# Nanobody variants against a Corynebacterium phospholipase

The target is a phospholipase from Corynebacterium, possibly a single domain of it.

Target sequence: MIYSLETRDMPGYGNWCGPGHSGPGAPINTLDSLCQKHDKCYGSRGYFACSCDRELVQGIRKNRGKFNGVGENAMALAIATYFNSALCNPLA

Starting nanobody, numbered sequentially along the chain: QVQLQESGGGLVQAGGSLRLSCAASGSISKTSILGWYRQAPGKQRELVAVINDEIELYADSVKGRFTISRDNAKNTVYLQMDSLRPEDTAVYYCNALDVLSGFREYWGQGTQVTVSS

Predicted starting complex, target first:
Amino acid sequence: MIYSLETRDMPGYGNWCGPGHSGPGAPINTLDSLCQKHDKCYGSRGYFACSCDRELVQGIRKNRGKFNGVGENAMALAIATYFNSALCNPLA
Amino acid sequence: QVQLQESGGGLVQAGGSLRLSCAASGSISKTSILGWYRQAPGKQRELVAVINDEIELYADSVKGRFTISRDNAKNTVYLQMDSLRPEDTAVYYCNALDVLSGFREYWGQGTQVTVSS
């Protein structure tokens, strides 16, 4: 079974954010590229790796100026909120 | 369950101000994302503003004129609308997104705002 970026009940966004969204295809925007990085991070460090979740949240915060429109910004906020509180594997 | 009820809409002249309120029944998590959307006749519903415990975000069309705020004691979200224009005419909807309950969404019934020239 191939795991990708998934938050249960999270709506899909772009090519890489949310359940069943693990490519193929280039990311459609900055938020989608951060989701892609997170998906690949899980691939290399293990599903639910806390370090991957932390990097996604920090990436969203660092890239706030690059999100276009209130819709992308609001989705980025929701994703960061979820992963900041989500249970994860602290050994990775 | 959360139920949302908007109030404060009405008729106002261009350049005027209105304050919309959204009262929530039930518990709203501190990590919920609360927001205001609007839908003008013949147009798609659009996001106007959102707030959580950390930041506020605004659509470009309302930046500098609208302010979203929250009163946790009253379980209420506000939208202060200043310098209103006829293009702000729409039904305004309150929305709550409970991220930690699996992205559960709640919507109010809407309140009409009409801005006359």

All structures and binding outcomes here are computer predictions, not measurements.

## E54Q/L57M/L100V

E54Q/L57M/L100V is predicted to impair binding severely. In the starting design, CDR2 residue L57 rests against target N73, E54 grazes target R61, and L100 in CDR3 meets target S85. The variant cannot be placed reliably, so its contacts are unknown. Losing a charge and reshaping both leucines could each contribute. The starting design remains the incumbent.

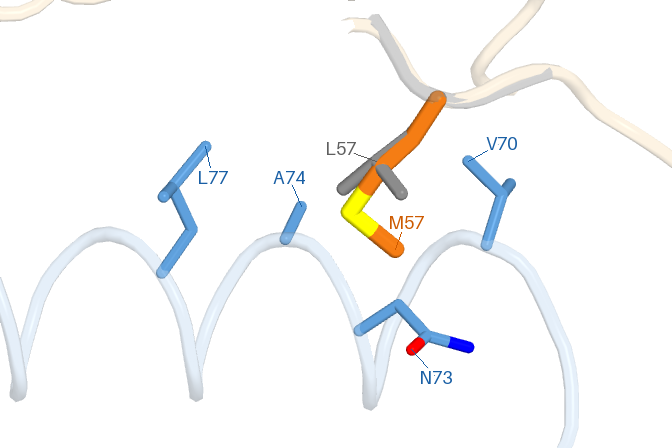
L57M near target V70, N73, A74 and L77, overlaid on the earlier pose, with the old side chain gray, the new one orange and target residues blue. These views use one predicted model apiece and draw its polar contacts as dashes; the text counts only contacts that most of the models share.

## L100I/F103L

Predicted binding is impaired by L100I/F103L. The incumbent's F103, in CDR3, lies against target loop residues M10 and P11 and helix residue Y82. Leucine lacks the flat ring that suits such neighbours, while isoleucine moves the branch at 100 closer to the backbone. Either might matter, but the variant's pose is uncertain.

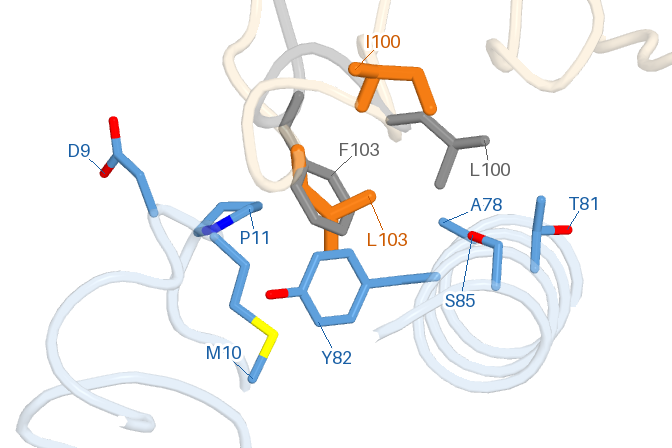
F103L and L100I with target M10, P11, Y82 and S85.

## I55V/Y58F/F103L

I55V/Y58F/F103L is expected to impair binding greatly, and yields no dependable pose. Besides removing the ring at 103, it shortens CDR2 residue I55, which touches target L77, and strips the hydroxyl from Y58, which only brushes target V70. Reduced hydrophobic contact is a possible cause.

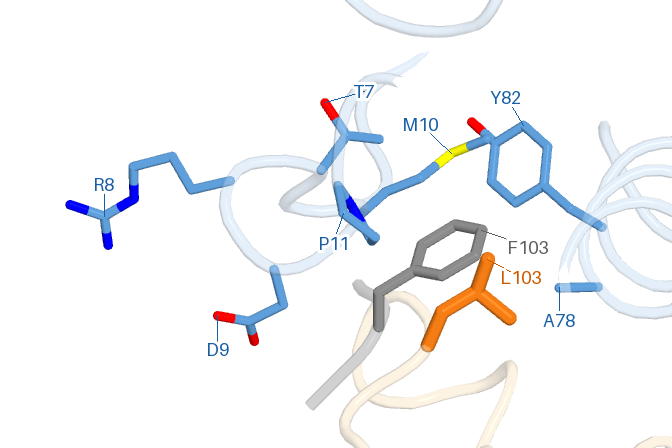
F103L among target M10, P11, A78 and Y82.

## E54A/F103V

With E54A/F103V, modelled binding is badly impaired and the docking is unresolved. Binder E54 has only a marginal contact with target R61 to lose. The likelier cost is at 103, where valine may be too short to bridge target M10, P11 and Y82.

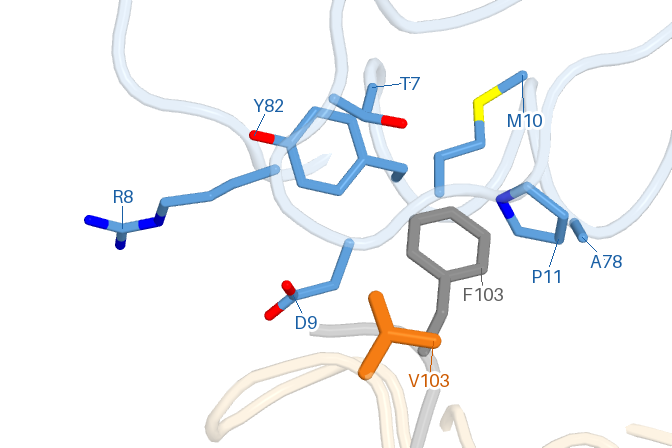
F103V overlaid on the earlier pose, near target M10, P11 and Y82.

## Y58R/F103M

Y58R/F103M is predicted to impair binding. It brings a positive charge to the fringe near target V70 and a flexible chain to binder position 103. Methionine is hydrophobic but may not replace a rigid ring against target P11 and Y82. No trustworthy pose is available to check this.

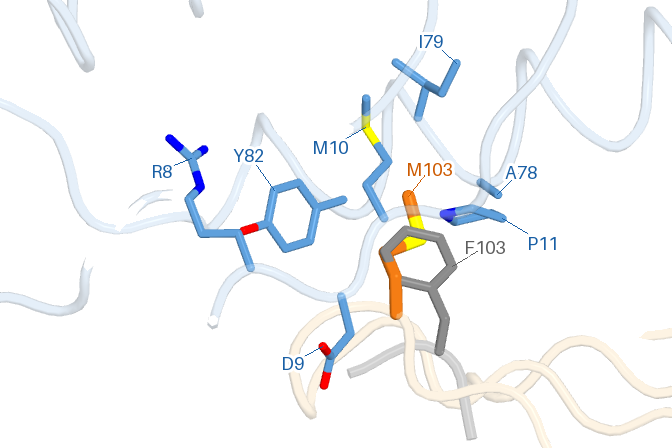
F103M with target M10, P11, I79 and Y82.

## N52W/L57F/V99Y

The model predicts that N52W/L57F/V99Y sharply impairs binding, and it finds no convincing placement. The incumbent holds the target helix with modest side chains: CDR2's N52 on target L77, L57 on target N73, and CDR3's V99 on target A78, T81 and Y82. Aromatic rings at all these sites may overcrowd the interface.

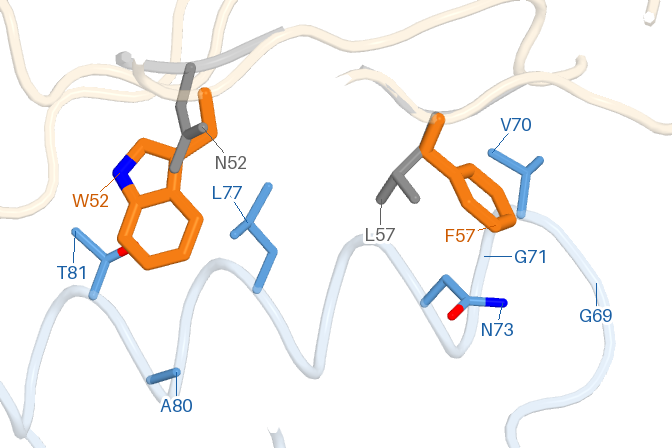
L57F and N52W overlaid on the earlier pose, near target V70, N73, L77 and T81.

## G102A/F103L

G102A/F103L also impairs computed binding, leaving the pose in doubt. Binder G102 skims target R8 and D9, and alanine could restrict the CDR3 backbone there. That effect cannot be separated from the loss of the neighbouring ring.

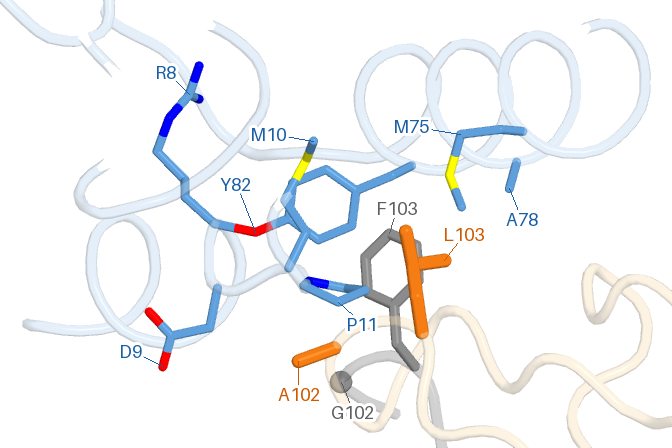
F103L and G102A beside target R8, D9, M10, P11 and Y82.

## N52T/Y58K/L100H

A large impairment of binding is predicted for N52T/Y58K/L100H. The mutations introduce a beta branch beside target L77, a charge near target V70 and a polar ring where leucine meets target S85. With no credible pose, the cause stays open, and the starting design is still the incumbent.

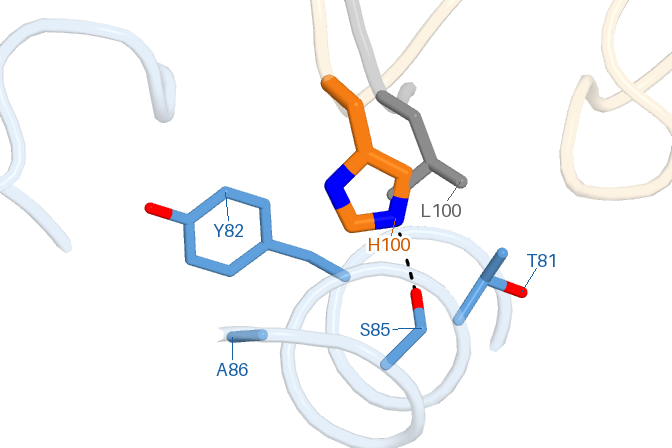
L100H near target T81, Y82, S85 and A86.

## I33L/S101R

I33L/S101R is predicted to improve binding. In CDR1, L33 keeps isoleucine's contacts with target L77 and A78, and binder L57 now also reaches target A74. Position 101 in CDR3 makes no persistent contact as serine or arginine. Leucine's shape may let the nanobody settle closer to the helix, though an indirect role for R101 is possible. This variant becomes the incumbent.

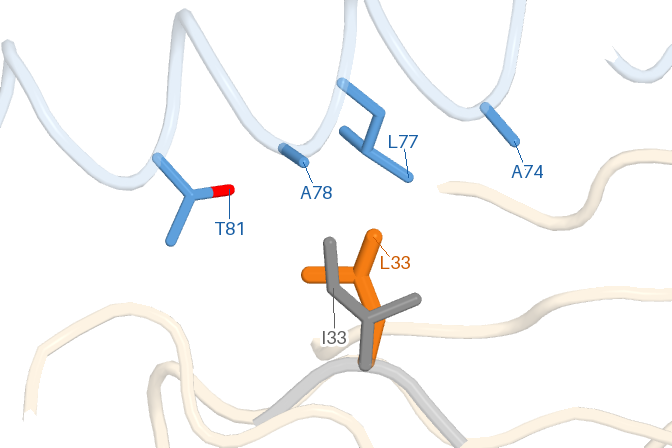
I33L against target A74, L77, A78 and T81.

## L100I/F103L with L33 and R101

On the new incumbent, L100I/F103L is predicted to impair binding heavily, again without a reliable pose. Binder L100 still meets target S85, and F103 now touches target A78 along with M10, P11 and Y82. The previous gain does not make this pair tolerable, perhaps because the ring remains an anchor.

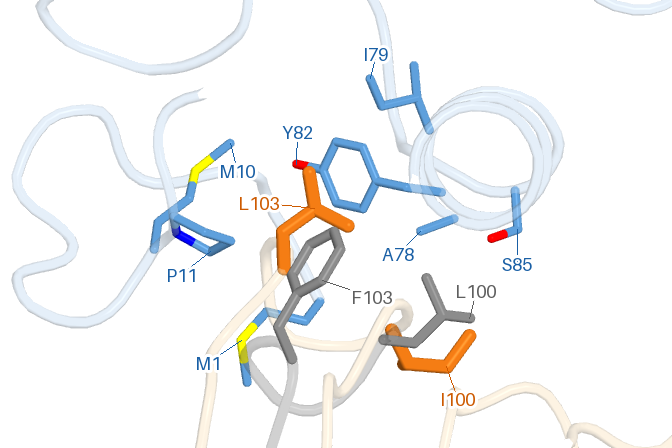
F103L and L100I with target M10, P11, A78, Y82 and S85.

## T31K/N52Q/V99P

T31K/N52Q/V99P is expected to improve binding substantially. The incumbent's N52 only grazes target L77 and T81, whereas the longer Q52 lies against L77 and hydrogen-bonds to T81. In CDR1, K31 keeps threonine's contact with target T81. P99 retains valine's contacts with target A78, T81 and Y82, and binder L100 now leans on T81.

Glutamine's reach and proline's stiffening of CDR3 are both plausible explanations, but neither is isolated. All three mutations pass into the new incumbent.

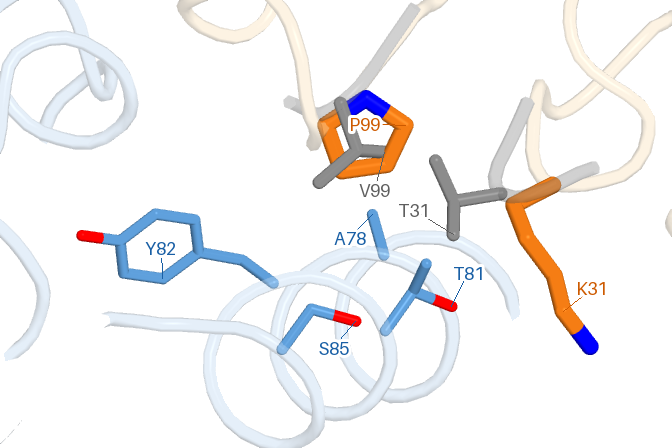
V99P and T31K near target A78, T81, Y82 and S85.

## I55E/L57S/L100S

Predicted binding is strongly impaired by I55E/L57S/L100S, and no clear pose emerges. The incumbent's I55 covers target L77, L57 covers target N73 and A74, and L100 covers target T81. Charged or small polar replacements probably give up that nonpolar burial, and glutamate is a poor partner for leucine.

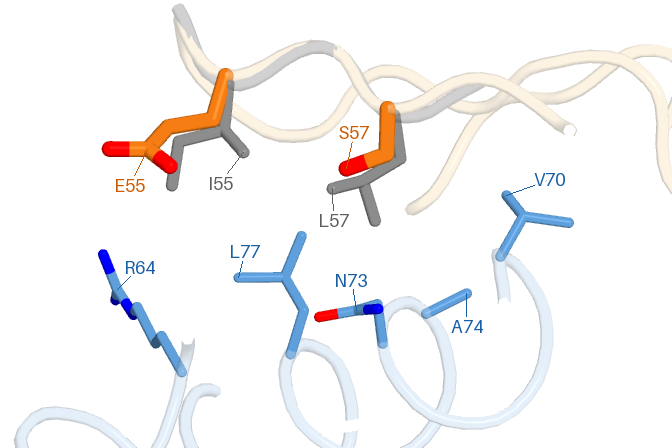
L57S and I55E overlaid on the earlier pose, near target R64, N73, A74 and L77.

## L33P/Y58L/P99K

L33P/Y58L/P99K is predicted to impair binding drastically, with the docking left uncertain. Binder L33 sits against target A74, L77 and A78, and proline could distort its backbone. Lysine at 99 puts a long charged chain where a compact ring meets target A78, T81 and Y82. Both look more disruptive than Y58L, at the edge near target V70.

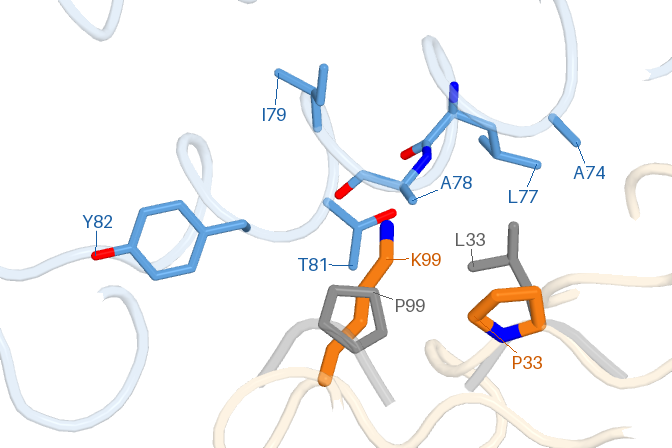
P99K and L33P overlaid on the earlier pose, near target A74, L77, A78, T81 and Y82.

## K30S/K31S/E105Q

K30S/K31S/E105Q leaves predicted binding essentially unchanged. Binder positions 30 and 105 have no lasting target contact before or after, and S31 only brushes target T81, where lysine rested. This suggests that K31 contributes little to the earlier gain. The incumbent is retained.

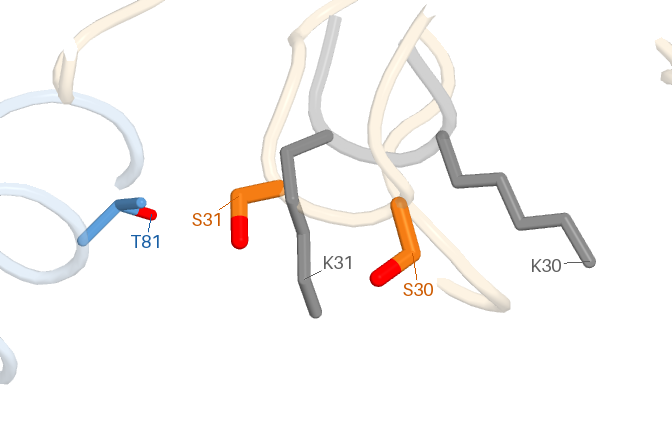
K31S and K30S with target T81.

## Y58K/F103I

Y58K/F103I impairs modelled binding by a wide margin. Binder K58 grazes target V70 just as tyrosine does. I103, however, holds only target M10, giving up P11, A78 and Y82, and binder L100 loses target T81. The losses cluster in CDR3, supporting the inference that the ring at 103 spans the target's loop and helix.

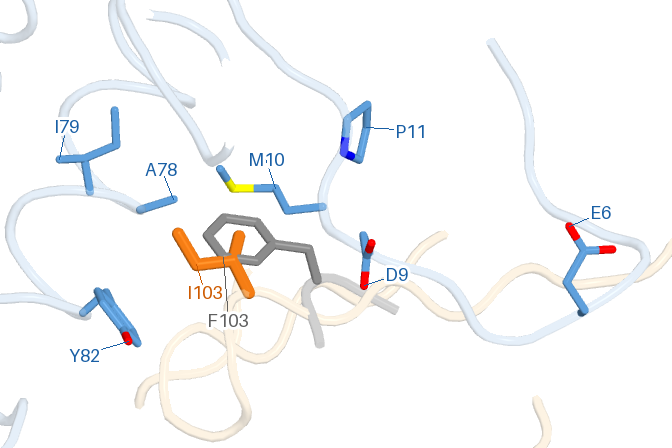
F103I among target M10, P11, A78 and Y82.

## K31S/L33F

For K31S/L33F, the prediction is greatly impaired binding. Binder S31 again has little hold on target T81. F33 keeps target L77 and A78 but loses A74, binder Q52 no longer lies against L77, and binder L100 picks up target S85. Since K31S was tolerated in another combination, the bulky ring at 33 is the likely cause, perhaps by shifting its neighbours.

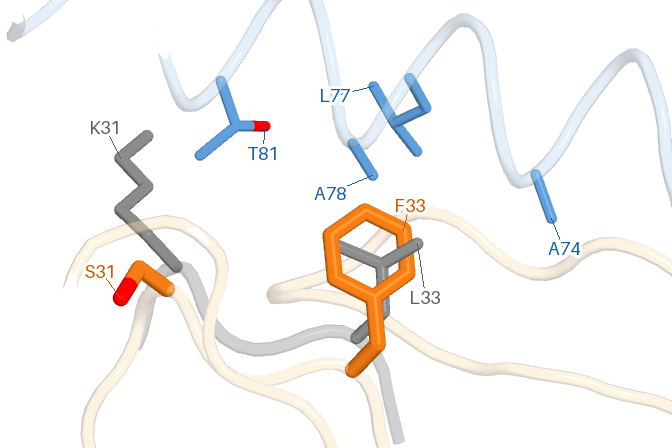
L33F and K31S near target A74, L77, A78 and T81.

## Q52V/L100H

Q52V/L100H is predicted to impair binding severely and gives no believable pose. Valine cannot form binder Q52's hydrogen bond to target T81, and histidine replaces the leucine that rests on that same residue. Disturbing both partners of T81 may explain the result.

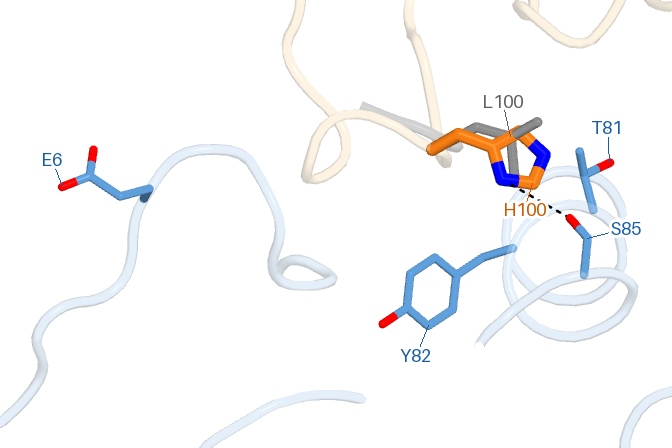
L100H near target E6, T81, Y82 and S85.

## What the target wants from a binder

The best design carries T31K/I33L/N52Q/V99P/S101R. It is predicted to bind much better than the start, with moderate confidence in the interface.

Final sequence: QVQLQESGGGLVQAGGSLRLSCAASGSISKKSLLGWYRQAPGKQRELVAVIQDEIELYADSVKGRFTISRDNAKNTVYLQMDSLRPEDTAVYYCNALDPLRGFREYWGQGTQVTVSS

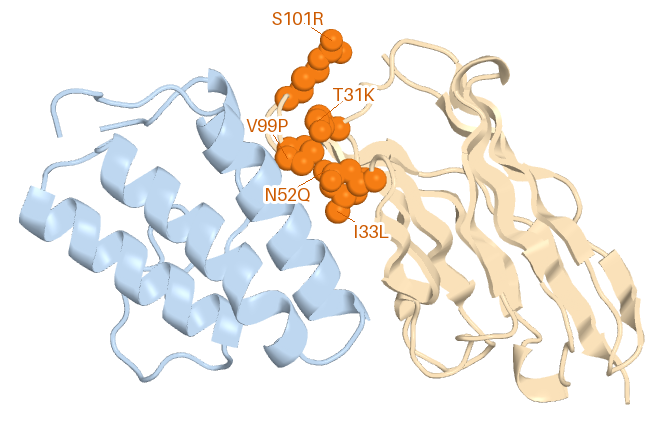
The final complex, with the target pale blue, the binder pale orange and side chains that differ from the start as orange spheres.

The predictions favor mostly nonpolar coverage of the target's helical face from V70 to Y82, extending to the loop at M10 and P11. Because mutations always come in groups, each positional preference is an inference.

Along the helix, the favored binder residues are medium-sized and aliphatic: L33 against target A74, L77 and A78, I55 against target L77, and L57 against target N73 and A74. Framework L47 touches target V70 but is never varied. Target T81 appears to suit a glutamine at binder position 52, long enough to hydrogen-bond, with a compact P99 and a nonpolar L100 alongside. Phenylalanine is favored at 103, bridging target M10, P11, A78 and Y82. Every variant that replaces it fares worse.

The predictions argue against aromatic bulk at binder positions 33, 52, 57 and 99, proline at 33, lysine at 99, and polar or charged residues at 55, 57 and 100. Variants altering the peripheral binder residues E54, Y58 and G102 also lose, but always alongside changes to firmer contacts. Binder positions 30, 31 and 105 appear the most forgiving.